# Nanobody variants against a mycobacterial TetR-type protein

The target was an HTH tetR-type domain-containing protein from Mycobacteriaceae.

Target sequence: MNSSDPASSDRSVGMRERKMTQSRLAIRREAFRLFEQQGYADTTVEQIAAAAEVSPRTLYRYFGGKEGLLMSDDQIAPIVEAFVNAPRDLGYVQAYRHAVTSVFGSLNPEQREDAITGQRILYTVPEARGLVYSAYLRLADLVTEALLQRPDGPADEQERQVMASAIVGVLMVTSHGVPLPQAALEQALSVLDDKLS

Starting nanobody (numbered sequentially, not by an antibody scheme): EVQLVESGGGVVQPGRSLRLSCAASGFTISDFEMHWVRQAPGKGLEWIGWINILGSTNYNPSLKSLVTISRDDSTNTLYLQMNSLRAEDTAIYYCARAVLFFLVPFIDYWGKGTLVTVSS

The two are predicted to dock like this:
Amino acid sequence: MNSSDPASSDRSVGMRERKMTQSRLAIRREAFRLFEQQGYADTTVEQIAAAAEVSPRTLYRYFGGKEGLLMSDDQIAPIVEAFVNAPRDLGYVQAYRHAVTSVFGSLNPEQREDAITGQRILYTVPEARGLVYSAYLRLADLVTEALLQRPDGPADEQERQVMASAIVGVLMVTSHGVPLPQAALEQALSVLDDKLS
Amino acid sequence: EVQLVESGGGVVQPGRSLRLSCAASGFTISDFEMHWVRQAPGKGLEWIGWINILGSTNYNPSLKSLVTISRDDSTNTLYLQMNSLRAEDTAIYYCARAVLFFLVPFIDYWGKGTLVTVSS
């Protein structure tokens, strides 16, 4: 039934989006609990779906399978948008950091807990180590596409791919070596820029 | 409520050792990568090192031989051991909790800091 009230229609769309977010968070919460209790390899999509009280088909639609449960794919579009719109006087690594910081700051407490827990499991579950590599490849693809959308991005596709891979490589090194507030991170990134340029 | 409270600072003579403590409440310290950072008077922040959730440590190369980071999970406490203290080690020392999101590290909570003054 179509609503004739524009305010009712907008409220209905916002409510559906909130229900989808809550459903994704609930499914991930049950998945993370099971991964920690019985291990990633020994946990099936059917077990997760049952624990989250959804069908396996719903879980596949939301996440594409067990691997997708450890990814934060729902934050990708906001991050790309923020990266495209980041101040152009920032270098690309700093622009990416700016974008991610903005999106993280917009998360509610449940979304932040979800992100923190997923990250912990990704790095502590031995069977999930291959997924870290897959996540890096997906991030490089996303940055490649985002560079096309920036007015100052490289025009050549191969150049965008190389730049995106370099950005991800720098992020991999600095994520554990110098996880400082943004001002102090600039000093660390400056050292890397000097050594690689 | 997440809180980080440093202690153990004070005035110490050059060449001595000092151990700083950071008591954590509102979360389990071993679930997070934890950092020590310092700020000397009139200077910017200087990263000292971290201990990750696997218990591995990493240090600022310029400080590596002088410092050791550890934690005690039973008391939910982070430690910084500093040896052979010098006047340039005078600073406010902070512990900090880090999270990682899309390969960007964040300090989402800072301690209040504890002042260490190295002087004769």

All structures and binding outcomes here are in silico predictions, not measurements.

## Round 1: I53L, F101M, F102P

The predicted effect of I53L, F101M and F102P on the starting design was strongly unfavorable for binding. In the binder's CDR3, Phe101 had rested against target Val100, Val103, Phe104 and Leu107, while Phe102 had met target Ile76 and Ile79 and made a backbone hydrogen bond to Tyr96. The variant could not be placed reliably, so its contacts were unknown. Losing both rings and constraining the loop with proline may have spoiled the fit. The start remained the baseline.

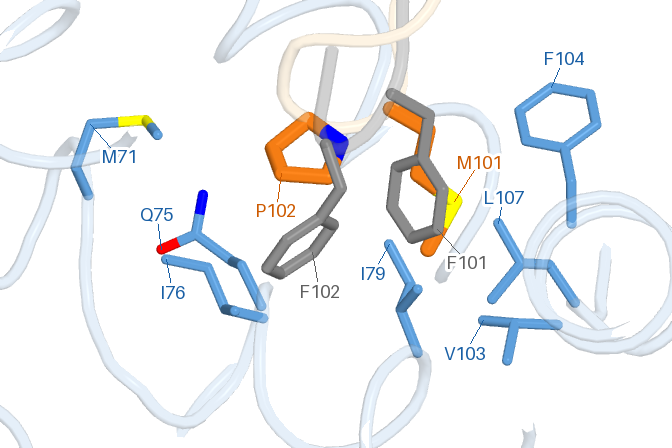
F101M and F102P, with old side chains gray, new ones orange, and target residues including Ile76, Ile79 and Phe104 blue. Dashes in these pictures mark polar contacts in a single prediction; only those that persist from model to model count as bonds in the text.

## Round 2: P105Q, F106I

With P105Q and F106I, predicted affinity went up. Binder Gln105 only grazed target Ser175, where proline had packed, and Ile106 kept target Phe104 but gave up Val100 and Thr101. Binder Trp50 also lost its hydrogen bond to the target's His176 backbone. These thinner contacts did not explain the gain, though removing proline may have relaxed the loop. Both mutations entered the baseline.

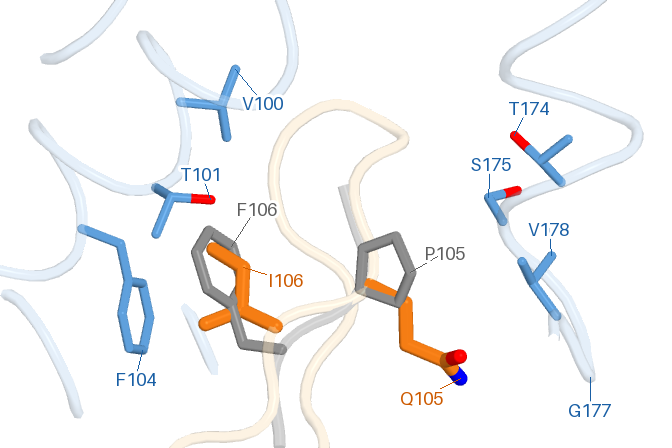
P105Q and F106I beside target Val100, Thr101, Phe104 and Ser175.

## Round 3: I53F, L100I

I53F and L100I rendered the binder neither clearly more nor less potent in predicted binding. In CDR2, Phe53 kept target Thr124 and traded Arg120 for Tyr123. Binder Ile100 kept target Ser175 and traded Tyr123 for Gln119. Both positions stayed hydrophobic and appeared to exchange comparable contacts. The baseline was unchanged.

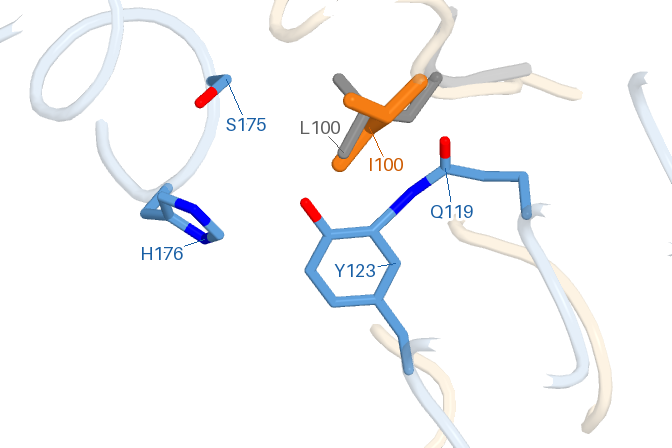
L100I among target Gln119, Tyr123, Ser175 and His176.

## Round 4: I53L, F101H, Q105N

Grafting I53L, F101H and Q105N onto the baseline left its modelled grip about the same. The smaller, more polar His101 retained target Val100 and Phe104 but lost Gln75, Leu107 and Ala115. Meanwhile, binder Leu53 added target Tyr123, and Asn105 hydrogen-bonded to the target's Ser175 backbone. Gains and losses may have cancelled, and the variant was set aside.

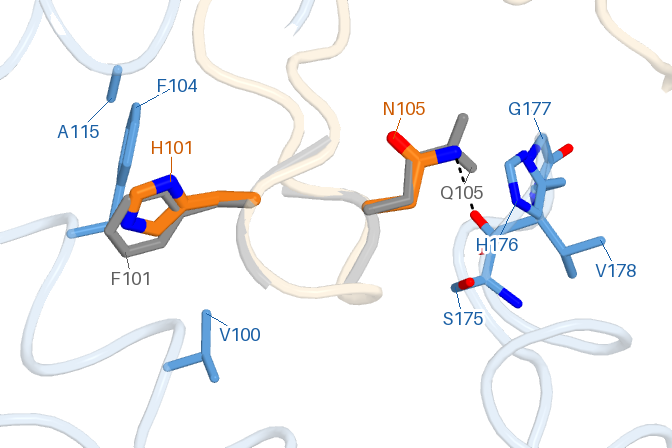
F101H and Q105N with target Val100, Phe104, Ala115 and Ser175.

## Round 5: W50R, V99M, Q105I

The bottom line on W50R, V99M and Q105I was that predicted binding hardly moved. Binder Arg50 found no stable partner, whereas tryptophan had lain against target His176 and Gly177. Binder Met99 reached target Ala115 as well as Phe104 and Ile116, and Ile105 settled against target Ser175. The added nonpolar packing may have offset the loss at position 50. None was carried forward.

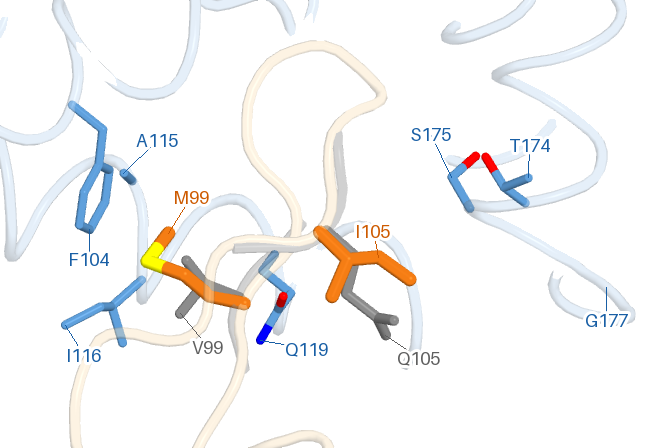
V99M and Q105I near target Phe104, Ala115, Ile116 and Ser175.

## Round 6: I53L, S56E, Q105T

The computed grip of the I53L, S56E and Q105T variant tightened. Where the binder's glutamine had only brushed target Ser175, Thr105 hydrogen-bonded to the backbone of both Ser175 and Gly177. A hydroxyl held close to the main chain can make such bonds with little loss of side-chain freedom, making threonine a plausible contributor, though it was not tested alone. Binder Leu53 traded target Thr124 for Tyr123, and Glu56, like the serine before it, had no lasting contact. All three joined the baseline.

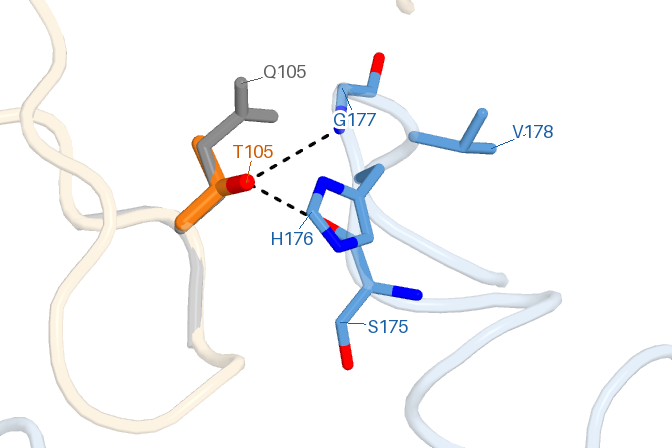
Q105T alongside target Ser175, His176, Gly177 and Val178.

## Round 7: L53M, F102L, D108N

The entry for L53M, F102L and D108N was strongly unfavorable for predicted binding. Binder Leu102 kept target Ile79 and the backbone bond to Tyr96, but no longer reached Gln75, Ile76 or Val100. Neutral Asn108 lost the salt bridge that binder Asp108 had formed with target Arg112, while Met53 added target Thr124. Reduced packing and the missing charge were both plausible causes. The baseline stood.

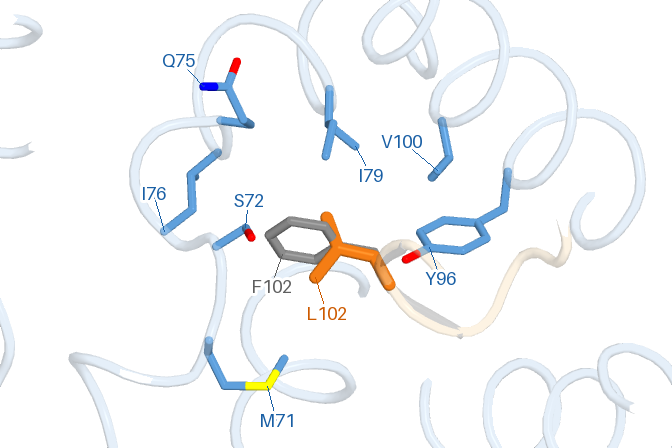
F102L amid target Gln75, Ile76, Ile79, Tyr96 and Val100.

## Round 8: F102L, I106L

Predicted affinity went down with F102L and I106L. Binder Leu102 touched target Ile76 and Ile79 but again missed Gln75 and Val100, and Leu106 exchanged target Val100 for Thr101. New contacts elsewhere with target Gly177 and Pro179 did not make up the difference. A second decline, this time with binder Asp108 in place, suggested that leucine filled the site less well than a phenyl ring. Neither mutation was kept.

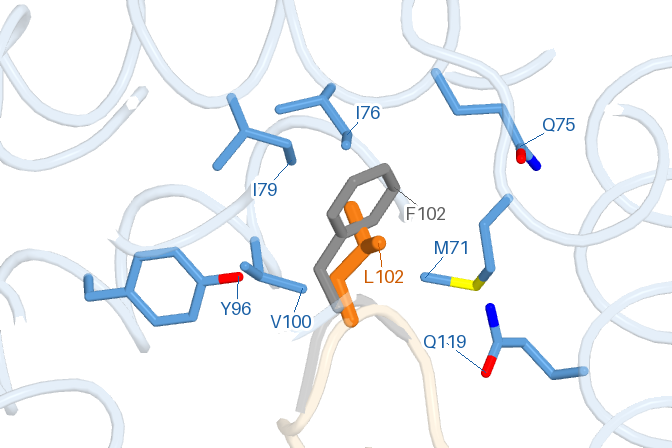
F102L with target Met71, Gln75, Ile76, Ile79 and Val100.

## Round 9: L100I, T105Q

L100I and T105Q left the binder's predicted potency about where it was. Binder Ile100 stayed against target Gln119 and gained a backbone hydrogen bond to it. Gln105 lay against target Ser175 but lacked threonine's hydrogen bonds. Either the changes balanced, or those bonds mattered less than round 6 had suggested. The baseline retained Leu100 and Thr105.

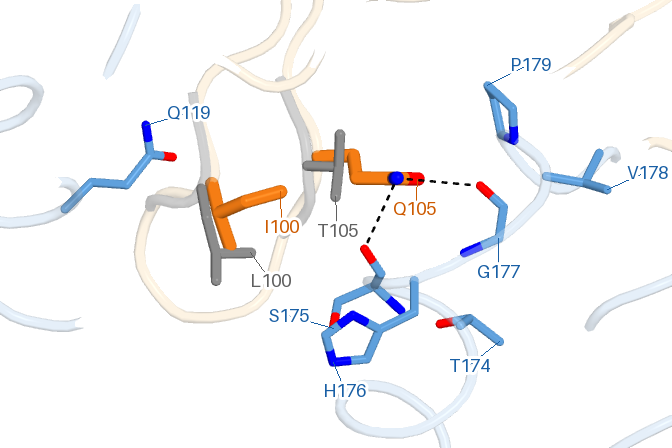
L100I and T105Q near target Gln119, Ser175 and Gly177.

## Round 10: F102W, D108W

Adding F102W and D108W to the baseline loosened its predicted grip. Binder Trp102 preserved most of phenylalanine's contacts, losing only target Gln75. Trp108 lay against target Phe104, Gly105 and Arg112 but could not form the salt bridge. The larger ring at 102 may have fitted less well, or the lost charge pair may have outweighed the new packing. Both mutations were dropped.

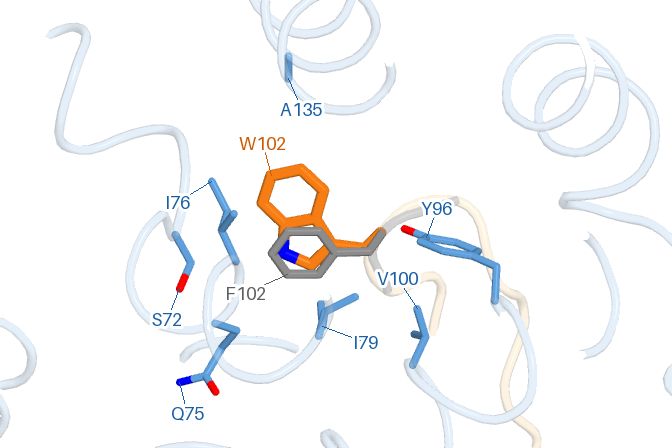
F102W among target Gln75, Ile76, Ile79, Tyr96 and Val100.

## Round 11: V99L, L100Y

For V99L and L100Y, the upshot was essentially unaffected binding in the prediction. Binder Leu99 met the same target residues as valine, Phe104 and Ile116. Tyr100 hydrogen-bonded to target His176 and, through its backbone, to Gln119. These bonds brought no clear benefit, perhaps because polar groups must give up water to form them. The baseline stayed as it was.

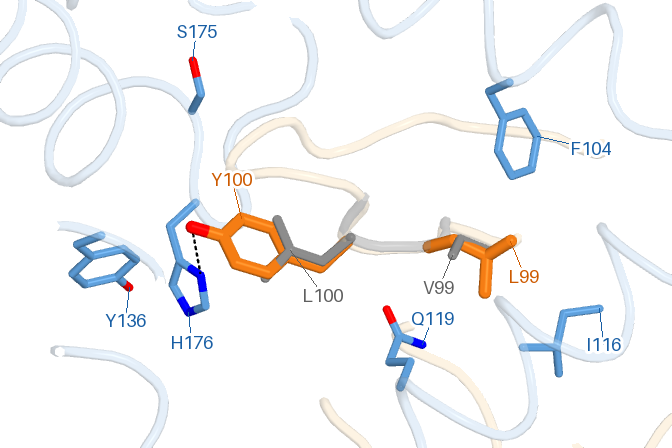
V99L and L100Y beside target Phe104, Ile116, Gln119 and His176.

## Round 12: D31Y, F102S, Y109Q

The modelled grip of the D31Y, F102S and Y109Q variant loosened. Binder Ser102 added a hydrogen bond to target Tyr96 but lost Gln75, Ile76 and Ile79. Tyr31 touched target Arg120 as aspartate had, and Gln109 lost a marginal contact with target Arg112. The likeliest reading was that a small polar side chain could not replace the ring between the target's isoleucines and valine. The variant was not kept.

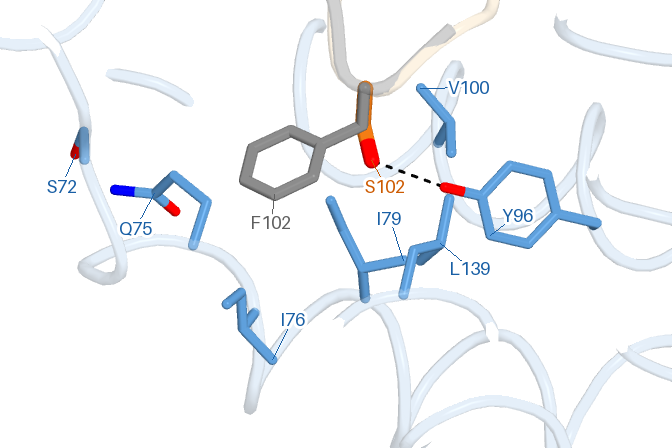
F102S with target Gln75, Ile76, Ile79, Tyr96 and Val100.

## Round 13: F32M, W50H, F101Y

The combined effect of F32M, W50H and F101Y was favorable for predicted binding. Binder His50 kept tryptophan's contact with target Gly177 and added a hydrogen bond to its backbone. Tyr101 held target Val100, Phe104 and Ala115 while exchanging Gln75 for Leu107, and Met32 remained on target Ile116.

Elsewhere, binder His35, Trp47 and Phe102 picked up target Pro179, Leu180 and Met71, respectively. The smaller ring at 50 may have let the target's loop sit closer, but no mutation could be credited individually. All three entered the baseline.

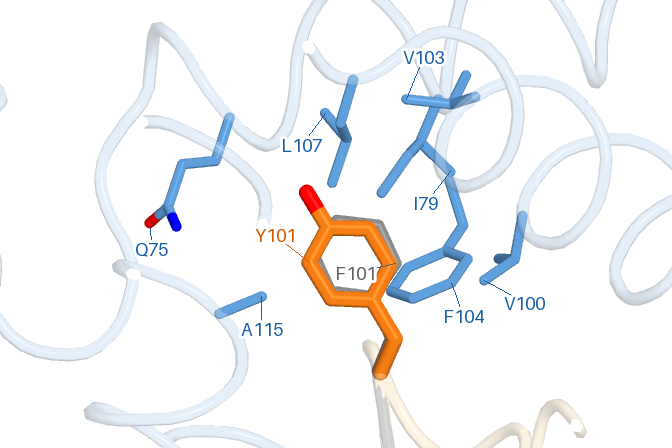
F101Y among target Val100, Phe104, Leu107 and Ala115.

## Round 14: L100H, V104S

Computed affinity fell with L100H and V104S. Binder Val104 had contacted target Tyr96, Arg97 and Val100, whereas serine reached only Val100. His100 kept its hold on target Gln119 and swapped His176 for Tyr123, and binder Thr105 lost its main-chain bond to target Ser175. Since position 100 had tolerated other substitutions, the loss of valine's nonpolar bulk against the target helix seemed the likelier cause. The baseline was retained.

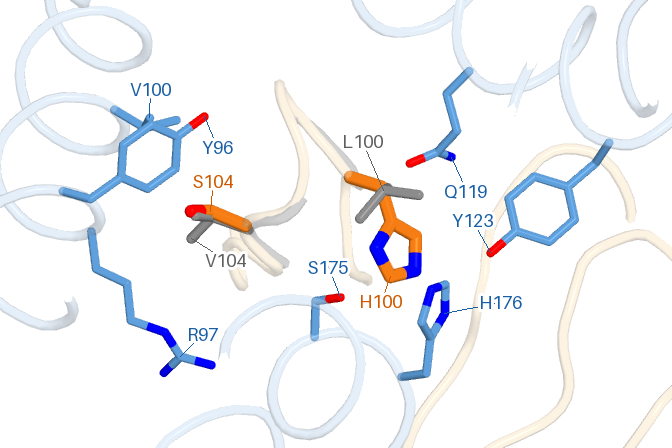
L100H and V104S near target Tyr96, Arg97, Val100 and Gln119.

## Round 15: H50W, L100I, T105Q

H50W, L100I and T105Q rendered the binder less potent in predicted binding. Trp50 and Gln105 both lacked their predecessors' hydrogen bonds to the target backbone, and Ile100 shifted its packing to target Tyr123. Binder His35 lost target Pro179, and framework Val37 and Trp47 lost target Leu180. A new salt bridge from binder Asp31 to target Arg120 did not compensate.

L100I with T105Q had been neutral in round 9, which pointed toward a contribution from His50, although the baseline had changed since. None of the mutations was kept.

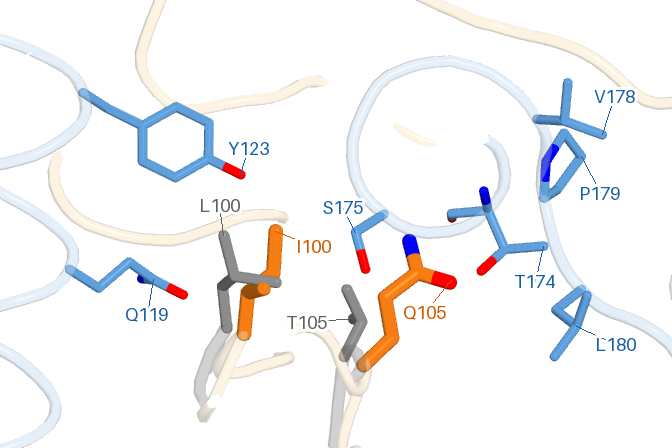
L100I and T105Q with target Gln119, Tyr123, Ser175 and Pro179.

## Round 16: R97Y, Y101K, I106M

Grafting R97Y, Y101K and I106M onto the baseline greatly loosened its predicted grip. No dependable bound arrangement emerged, so only the old contacts offered clues. Binder Arg97 had merely skimmed target Ile116, whereas Tyr101 and Ile106 had both covered target Val100 and Phe104. Burying a charged lysine on that hydrophobic surface would probably be costly, though the other mutations could have contributed. The baseline stood.

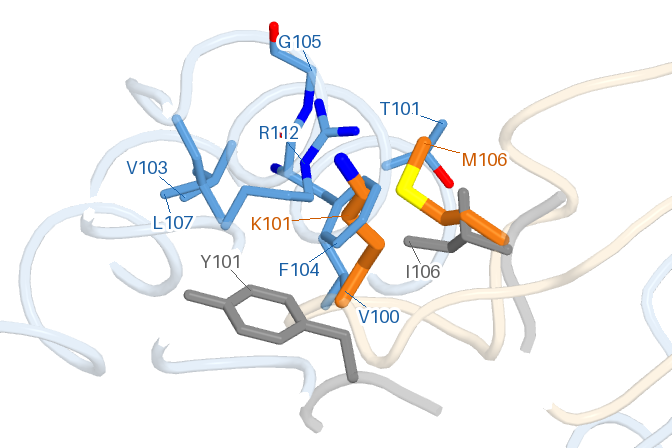
Y101K and I106M laid onto the earlier design's pose, beside target Val100, Thr101, Phe104 and Leu107.

## Round 17: L53M, L100Q, T105H

The bottom line on L53M, L100Q and T105H was poorer predicted binding. Binder His105 touched target Ser175 without threonine's hydrogen bonds, and binder His35 and Ile107 both lost target Pro179. Gln100 left target Gln119 and His176 to hydrogen-bond with Tyr123, which binder Met53 no longer reached. A bulky ring at 105 may have displaced the target's loop, but its effect was not isolated. The variant was set aside.

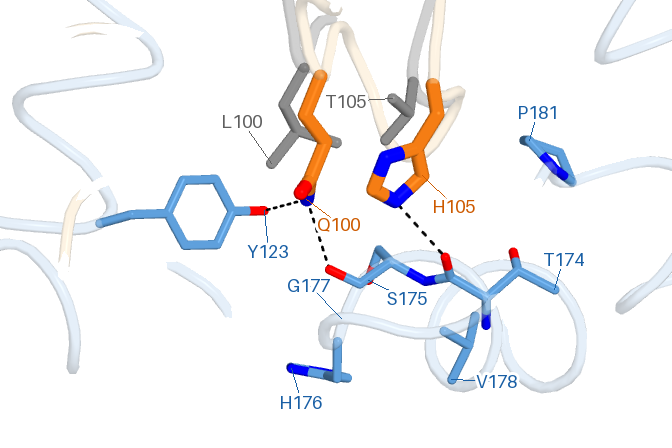
L100Q and T105H near target Tyr123, Ser175, His176 and Gly177.

## Round 18: V99T, L103N

The predicted grip of the V99T and L103N variant loosened sharply. Binder Thr99 kept valine's partners, target Phe104 and Ile116. Binder Leu103 had nestled among target Tyr136, Leu171 and Met172, and asparagine lost Met172 while hydrogen-bonding to Tyr136 and Ser175. The binder also shifted, shedding contacts along target Val178 to Leu180. An amide probably suited this largely nonpolar site poorly, even with hydrogen-bond partners available. Neither mutation was kept.

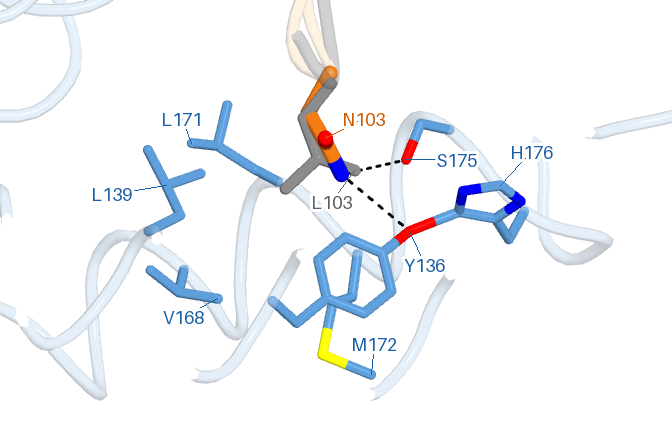
L103N among target Tyr136, Leu171, Met172 and Ser175.

## The final design: F32M, W50H, I53L, S56E, F101Y, P105T, F106I

The best design was the round 13 variant, built on rounds 2 and 6. It was predicted to bind far better than the start, and its interface was modelled with confidence.

Final sequence: EVQLVESGGGVVQPGRSLRLSCAASGFTISDMEMHWVRQAPGKGLEWIGHINLLGETNYNPSLKSLVTISRDDSTNTLYLQMNSLRAEDTAIYYCARAVLYFLVTIIDYWGKGTLVTVSS

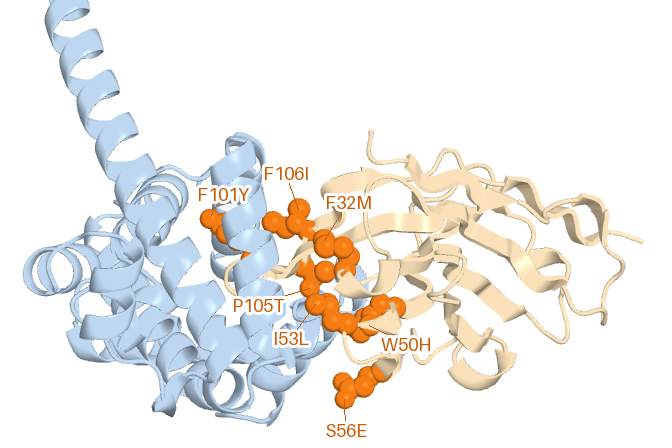
The whole final complex, with the target pale blue, the binder pale orange and side chains that differ from the start as orange spheres.

## What the predictions favored

The predictions favored a largely hydrophobic CDR3 laid against the target's helices. Binder position 101 suited a ring, tyrosine in the best design, over target Val100, Phe104 and Leu107. Position 102 suited phenylalanine against target Ile76 and Ile79, and every variant replacing it fared worse, though each carried other mutations. Nonpolar side chains completed this surface: Leu103 against target Tyr136, Leu171 and Met172, and Val104 and Ile106 along the target helix bearing Val100.

At the target's Ser175 to Leu180 stretch, the favored combination was binder His50 and Thr105 hydrogen-bonding to the backbone, with His35 and the framework covering target Pro179 and Leu180. Binder positions 53, 99 and 100 were more permissive and accepted other hydrophobic side chains.

The changes to avoid, as inferred from combined mutations, were lysine at binder position 101, any tested replacement of Phe102, and small polar residues at 103 or 104. Variants replacing Asp108 also fared worse, though they always changed 102 as well, and its salt bridge was absent from the final model. New hydrogen bonds did not rescue variants that gave up nonpolar packing at 102 or 103.